The starting design is a nanobody that sits with CDR2 and CDR3 against the helices of a bacterial ribbon-helix-helix domain-containing protein, while also touching the target's N-terminal tail. All structures and binding effects here are computed, and only experiments could confirm them.

Target: MTYSTLGQPRSIRINGRRTSLRLEPVAWLSLFDIAEREAMSPDELIERIATEKAPERCLASAVRVFVADYWQQGGHL

Starting nanobody: QVQLVETGGGLVQAGGSLRLSCAASGNTKGIYALGWYRQAPGKQRELVAAIGRRGHTVYADSVQGRFTISRDNAKNAVYLQMNSLTPEDTAVYFCNAKAMNRDEGVGPLHYWGQGTQVTVSS

Folding the sequences together gives this model.
Amino acid sequence: MTYSTLGQPRSIRINGRRTSLRLEPVAWLSLFDIAEREAMSPDELIERIATEKAPERCLASAVRVFVADYWQQGGHL
Amino acid sequence: QVQLVETGGGLVQAGGSLRLSCAASGNTKGIYALGWYRQAPGKQRELVAAIGRRGHTVYADSVQGRFTISRDNAKNAVYLQMNSLTPEDTAVYFCNAKAMNRDEGVGPLHYWGQGTQVTVSS
């Protein structure tokens, strides 16, 4: 994967609505690690994060915190 | 706290190769990504390559196919194999670790090594 490829926004579907998510490449990288370990697609994992976050929290922020915290919590959803 | 120590920098002729190493020590349990950044004089620090805990990688477009990042989880080490070097690769290379450490406060933390100089002569 390259920096320019991962620097582009992704269109994802959450609860039947399309939204756009931009993350720094290292955050995408970390999300892909977790999705693979949990046998989920990256989009499935993002939707789960979006469903479980506080309603007022930005999705990108929730994803960044999630990927950082996942391994600290023992590597479980 | 995470401490990062870089080795392997130096002077090399264009077309040559160099291997950088970075050892992480301290509270490494929360590291979710390791990487290499570089900064040339007068330029902003830029990502060169990064690697996740399960081995997913990302490379700067300018180094794709020439550089290879790898990690040894048992040693808490990350490596950058740099092939086909050009003078434009001349920079200080910094090891970086991204971690969550609840014992030291809030939020994700970023740790940096001291940097190692790579100079590519024509």

Numbering is sequential along each chain, with no antibody scheme. In CDR2, binder Arg53, Arg54 and His56 gather around target Asp33. Binder Tyr32 in CDR1 joins Met100 and Pro108 of CDR3 against target Ala68. Each step modifies the best design so far and is compared with it.

## Step 1: Positions 32, 50, 52 and 53

Y32W, A50I, G52H and R53F give a far poorer predicted binder and are dropped. No reliable pose emerges, so the new contacts are unknown. Binder Ala50 and Gly52 lie close to target Leu29, and enlarging both may crowd it.

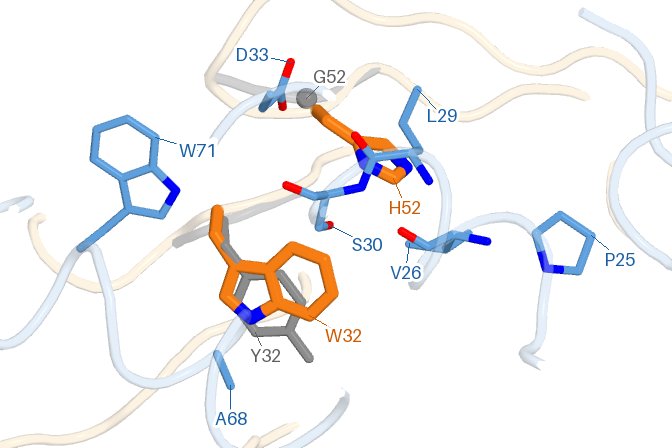
Y32W and G52H laid onto the earlier pose near target Leu29, Asp33 and Ala68, with old side chains gray, new ones orange and target residues blue. Each close-up shows one of several predicted models, with close polar atoms joined by dashes; the text follows the consensus of the predictions, so the two can differ.

## Step 2: Positions 32, 52 and 54

With Y32L, G52S and R54I, the nanobody is predicted to bind more tightly, becoming the best design so far. In a shifted pose, binder Leu32 meets target Val26, Ser30 and Val67, where tyrosine touched Ala68. Binder Ser52 adds a hydrogen bond to target Asp33, a job suited to a small hydroxyl. Binder Ile54 keeps the backbone bond to that aspartate and gives up a salt bridge with target Glu36, but removes a positive charge beside target Arg37. Any of these could contribute.

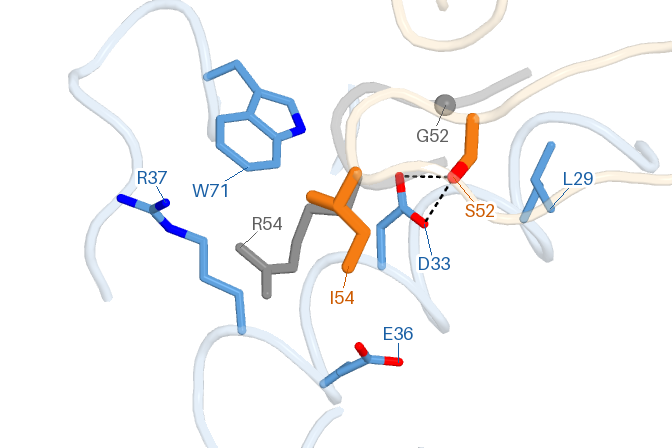
R54I and G52S beside target Leu29, Asp33, Glu36 and Arg37.

## Step 3: Positions 100, 107 and 108

M100L, G107T and P108F weaken the modelled interaction, and this combination is set aside. Binder Phe108 gains target Arg64, but binder Leu100 loses methionine's contacts with target Ala27 and Arg64. The threonine makes no lasting contact to compensate.

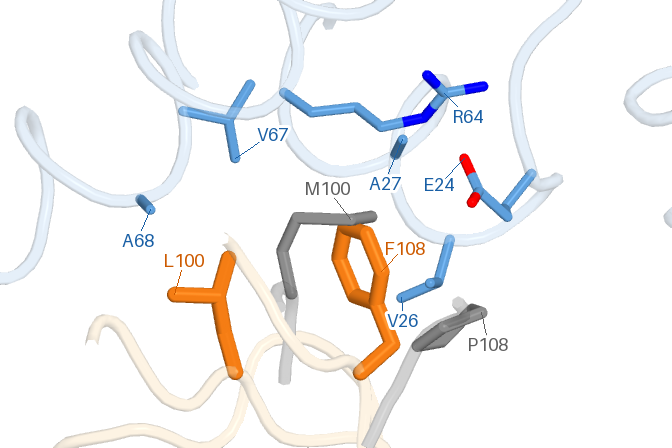
M100L and P108F near target Val26, Ala27 and Arg64.

## Step 4: Positions 58, 98, 108 and 110

The calculation favors V58E, K98G, P108F and H110D, and all carry forward. The pose shifts, and binder Glu58 trades valine's packing against target Tyr3 for a salt bridge with Arg10. Binder Phe108 reaches beyond proline's footprint to target Ala27, Arg64 and Val67, while binder Asp110 hydrogen-bonds to the tail. Since P108F also appears in step 3, context seems to matter: perhaps removing the lysine gives the ring room.

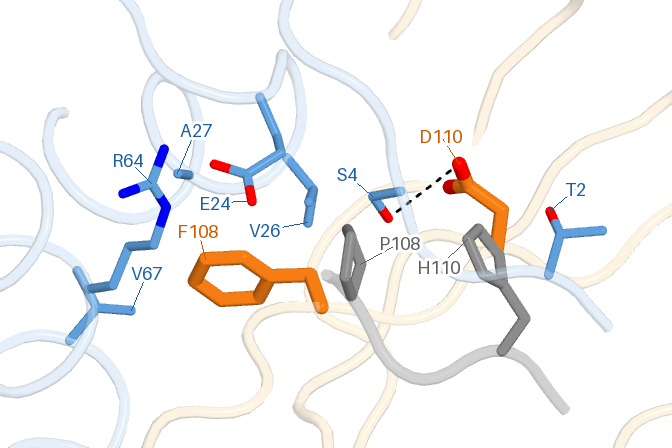
P108F and H110D with target Thr2, Ser4, Val26 and Val67.

## Step 5: Positions 33, 50, 101 and 108

A33L, A50I, N101D and F108I make binding much less likely, by the model, and are discarded. Binder Leu33 and Ile50 both rest against target Leu29, but binder Ile108 loses target Ala27, Arg64 and Val67. A shorter, branched side chain probably cannot span that patch.

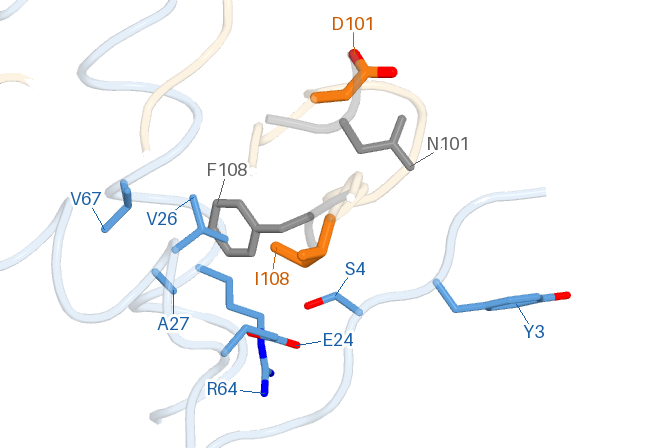
F108I and N101D with target Tyr3, Val26, Arg64 and Val67.

## Step 6: Positions 32, 52, 106 and 111

L32S, S52V, V106I and Y111R are strongly disfavored by the calculation and are not kept. The variant cannot be placed confidently. Plausibly, serine is too small and polar to replace leucine against target Val26 and Trp71, and valine lacks the hydroxyl that bonds to target Asp33.

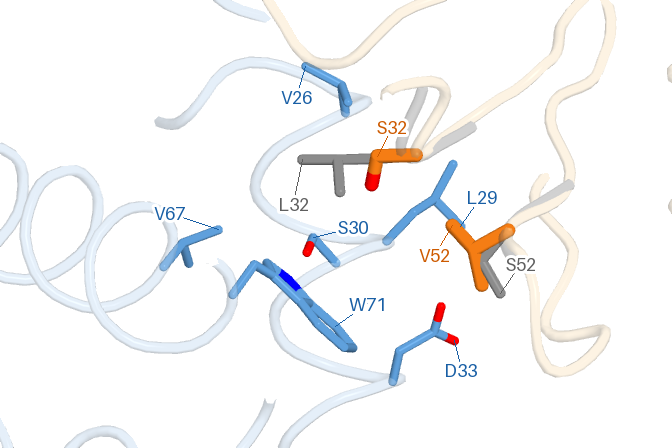
L32S and S52V laid onto the earlier pose near target Val26, Asp33 and Trp71.

## Step 7: Positions 56, 58, 104 and 110

After H56E, E58D, E104K and D110R, predicted binding is much weaker, so the step 4 design stays. There is no dependable pose to inspect. One suspect is binder Glu56, which replaces a hydrogen-bonding histidine with negative charge beside target Asp33 and Glu36.

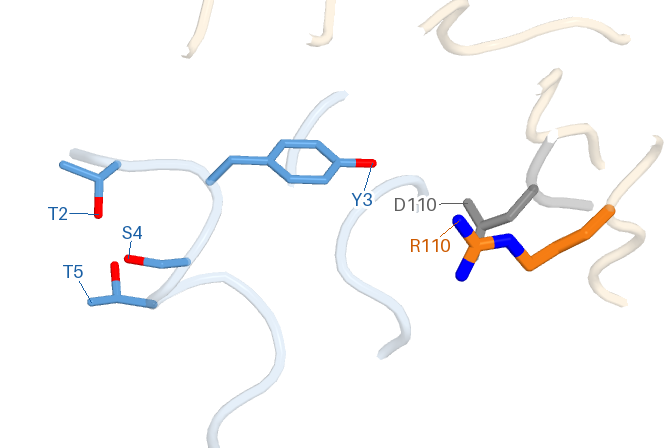
D110R beside target Thr2, Tyr3, Ser4 and Thr5.

## Step 8: Positions 55, 56, 98 and 104

G55A, H56F, G98S and E104N leave the modelled interaction about the same and are not adopted. Binder Phe56 still lies against target Phe32 and Asp33, touching Glu36 without histidine's hydrogen bond. Binder Ser98 packs against target Val26, while binder Ile54 loses its backbone bond. Gains and losses may simply cancel.

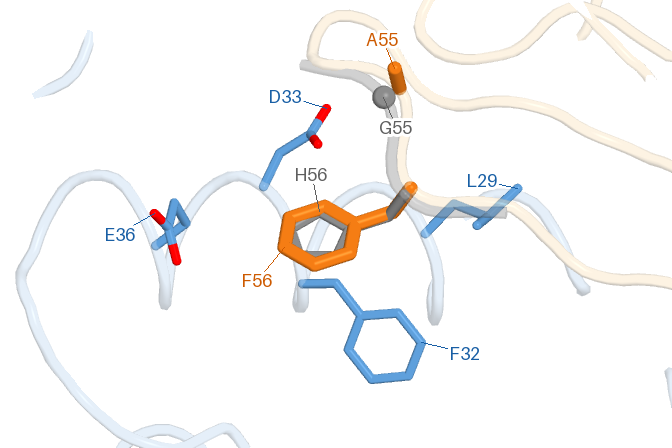
H56F and G55A near target Phe32, Asp33 and Glu36.

## Step 9: Positions 51, 57, 104 and 111

I51L, T57F, E104R and Y111H yield a poorer predicted binder and are left behind. Binder Arg104 gains a salt bridge with target Asp69, but binder His111 loses tyrosine's contact with target Met1. Both CDR2 positions still only graze target Leu29. An extra charge pair is apparently not enough.

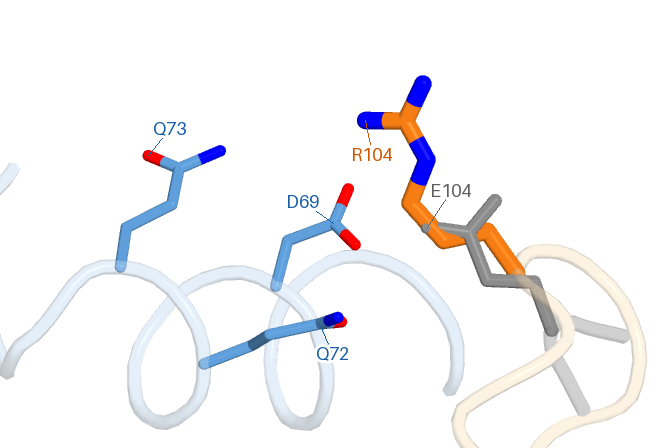
E104R near target Asp69, Gln72 and Gln73.

## Step 10: Positions 33, 100, 107 and 109

With A33V, M100L, G107T and L109I, the modelled interaction gets stronger, and this becomes the best design so far. Binder Val33 packs against target Val26 and Leu29, hydrophobic residues that alanine only brushed. Binder Leu100 keeps target Ala68 and Trp71 and adds Gln72. As the pose shifts, binder Phe108 and Ile109 release the tail, while framework Tyr37 and Arg45 engage it. M100L and G107T also belong to the disfavored step 3, so their value may depend on their neighbors.

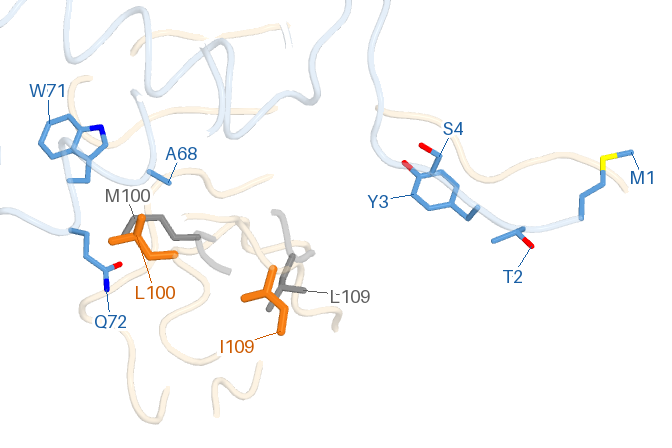
M100L and L109I with target Tyr3, Ala68, Trp71 and Gln72.

## Step 11: Positions 33, 54, 100 and 102

V33H, I54N, L100F and R102A leave the nanobody far less likely to bind, by the model, and are rejected. With no trustworthy pose, the cause is uncertain. Histidine may be too large and polar for valine's place against target Val26 and Leu29.

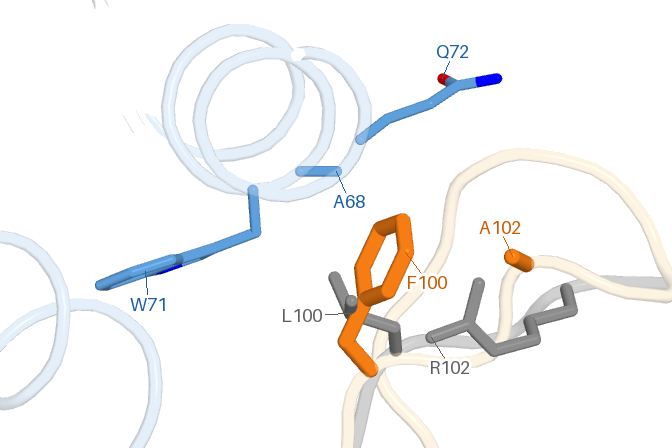
L100F and R102A near target Ala68, Trp71 and Gln72.

## Step 12: Positions 33, 100 and 102

The variant with V33I, L100M and R102T is predicted to bind much more weakly and is dropped. Binder Ile33 adds target Pro25, but binder Met100 loses target Ala68 and Gln72, and framework contacts disappear. Even conservative substitutions seem able to unsettle this fit.

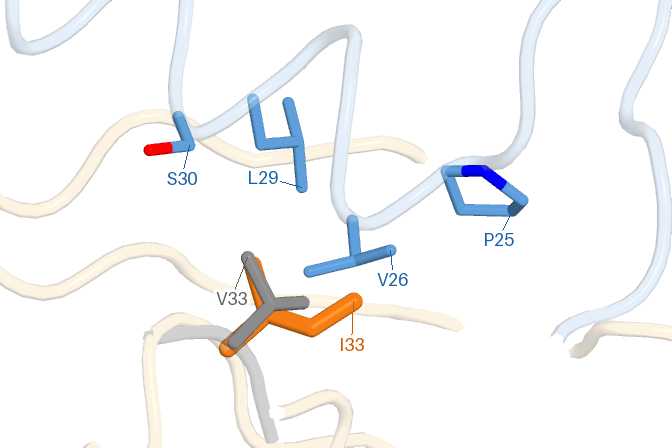
V33I beside target Pro25, Val26 and Leu29.

## Step 13: Positions 50, 56 and 107

A50R, H56F and T107E greatly weaken the modelled interaction, and none is retained. The pose moves, with neither new charge finding a steady partner. Binder Phe56 loses histidine's hydrogen bonds and touches only target Glu36. Because H56F is tolerated in step 8, suspicion falls more on the charges, especially arginine near hydrophobic target Pro25 and Leu29.

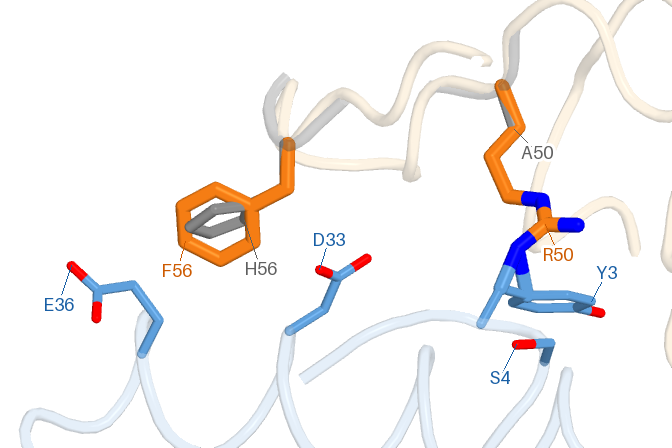
H56F and A50R with target Tyr3, Asp33 and Glu36, the old binder laid onto the new pose.

## Step 14: Positions 52, 54, 108 and 110

S52R, I54L, F108N and D110E produce a much poorer predicted binder, so the step 10 design stays. Binder Arg52 forms a salt bridge with target Asp33 in a shifted pose. However, binder Asn108 gives up the ring's whole patch for target Glu24, and binder Glu110 loses the bond to target Thr5. The lost packing likely outweighs the new charge pair.

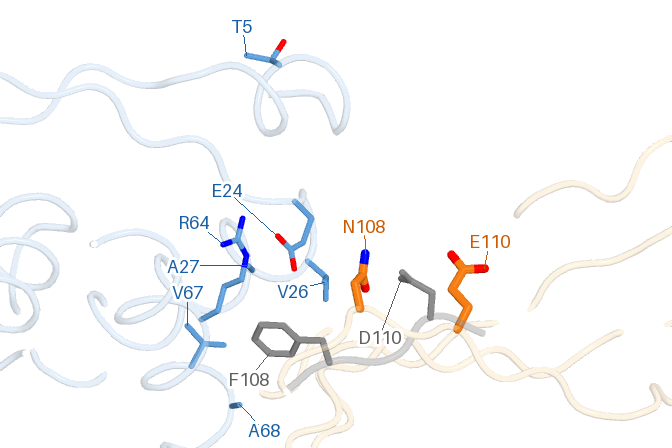
F108N and D110E with target Thr5, Glu24, Val26 and Val67.

## Step 15: Positions 53, 54 and 108

The calculation disfavors R53V, I54N and F108W, which are set aside. Both CDR2 positions keep their backbone bonds to target Asp33, and the asparagine also bonds to target Glu36. Binder Trp108 retains target Val26 and Val67 but loses Ala27, Arg64 and Ala68, suggesting that the larger ring fits less well.

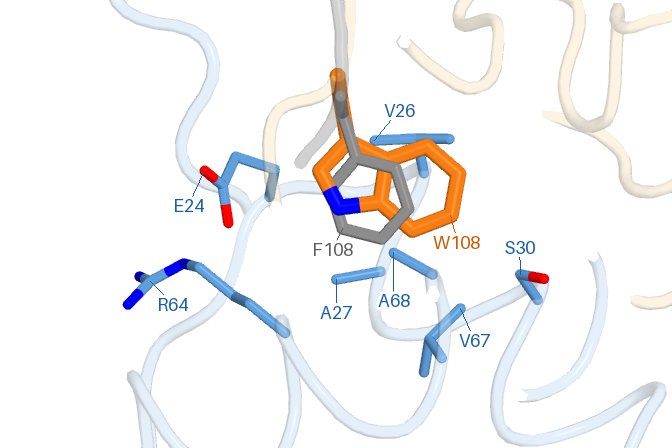
F108W among target Val26, Ala27, Arg64 and Val67.

## Step 16: Positions 57, 58 and 102

With T57I, E58W and R102Y, the design is predicted to bind more weakly and is not kept. Binder Trp58 exchanges the salt bridge with target Arg10 for contacts with Ser4 and Leu6, while other tail contacts vanish. That looks like a poor trade, and the other new side chains contribute little contact.

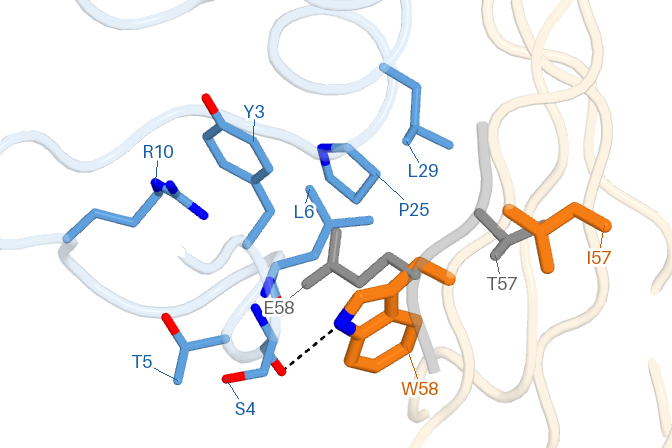
E58W and T57I near target Ser4, Leu6 and Arg10.

## Step 17: Positions 50, 54 and 57

A50F, I54V and T57D make binding far less likely, by the model, and are discarded. Binder Phe50 presses on target Pro25, while binder Val54 loses the backbone bond to target Asp33 and packing against Glu36. The pose shifts, possibly because of the added bulk at binder position 50.

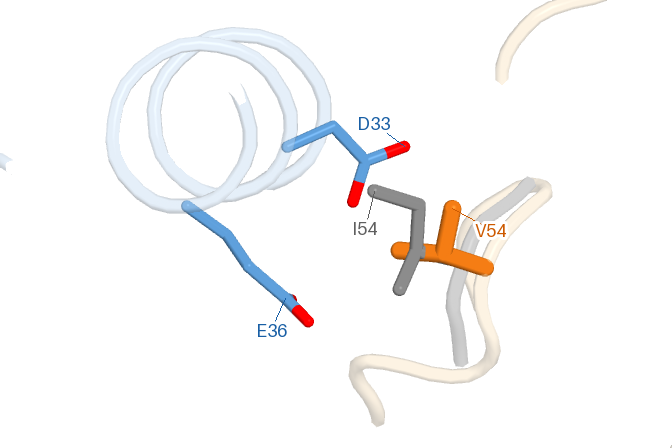
I54V beside target Asp33 and Glu36.

## Step 18: Positions 32, 53, 100 and 108

L32Y, R53Y, L100I and F108Y are heavily disfavored by the calculation and are dropped. Binder Tyr32 leaves target Val26 and bonds to Asp33, as binder Tyr53 loses its backbone bond there. Binder Ile100 loses target Trp71 and Gln72. Binder Tyr108 bonds to the backbone of target Arg64 but leaves Val67 and Ala68. In this shifted pose, new hydrogen bonds apparently fail to replace the packing.

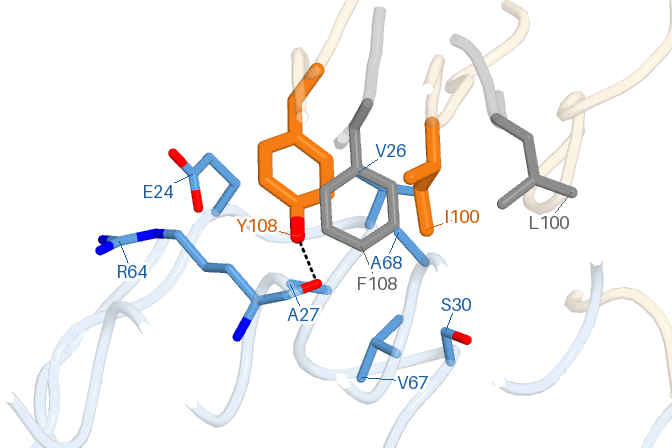
F108Y and L100I near target Val26, Arg64, Val67 and Ala68.

## What this target wants

The best design overall comes from step 10 and is a far better predicted binder than the start, with a confidently modelled interface. It carries Y32L, A33V, G52S, R54I, V58E, K98G, M100L, G107T, P108F, L109I and H110D.

Final nanobody: QVQLVETGGGLVQAGGSLRLSCAASGNTKGILVLGWYRQAPGKQRELVAAISRIGHTEYADSVQGRFTISRDNAKNAVYLQMNSLTPEDTAVYFCNAGALNRDEGVTFIDYWGQGTQVTVSS

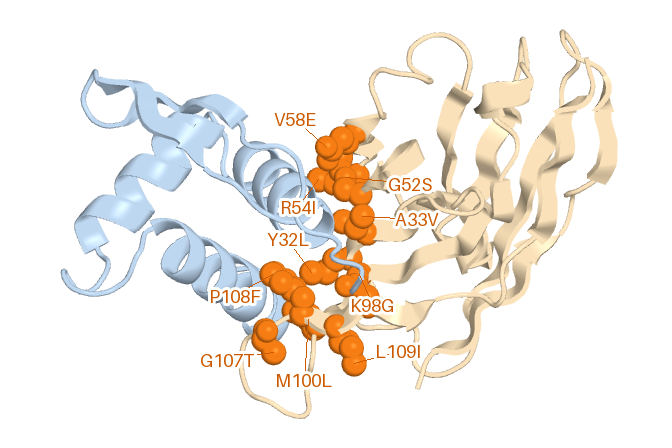
The final complex, with the target pale blue, the binder pale orange and side chains that differ from the start as orange spheres.

Substitutions always come in groups here, so individual preferences are inferences. The predictions favor closely fitted hydrophobic side chains on the target's helices: binder Leu32 and Val33 around target Val26, binder Leu100 against target Ala68 and Trp71, and binder Phe108 spanning target Val26, Ala27, Arg64, Val67 and Ala68.

Beside that patch, they favor hydrogen bonds to target Asp33 from binder Ser52, His56 and the backbone of positions 53 and 54, although phenylalanine at 56 is tolerated in one setting. Binder Glu58 complements target Arg10, while binder Asp110 and the framework hold the tail.

The predictions argue against combinations that enlarge binder Ala50, replace Ser52 with something bulkier, put an acid at position 56 or exchange Phe108 for a smaller, larger or more polar residue. They also discourage adding a salt bridge or hydrogen bond at the cost of the central hydrophobic packing.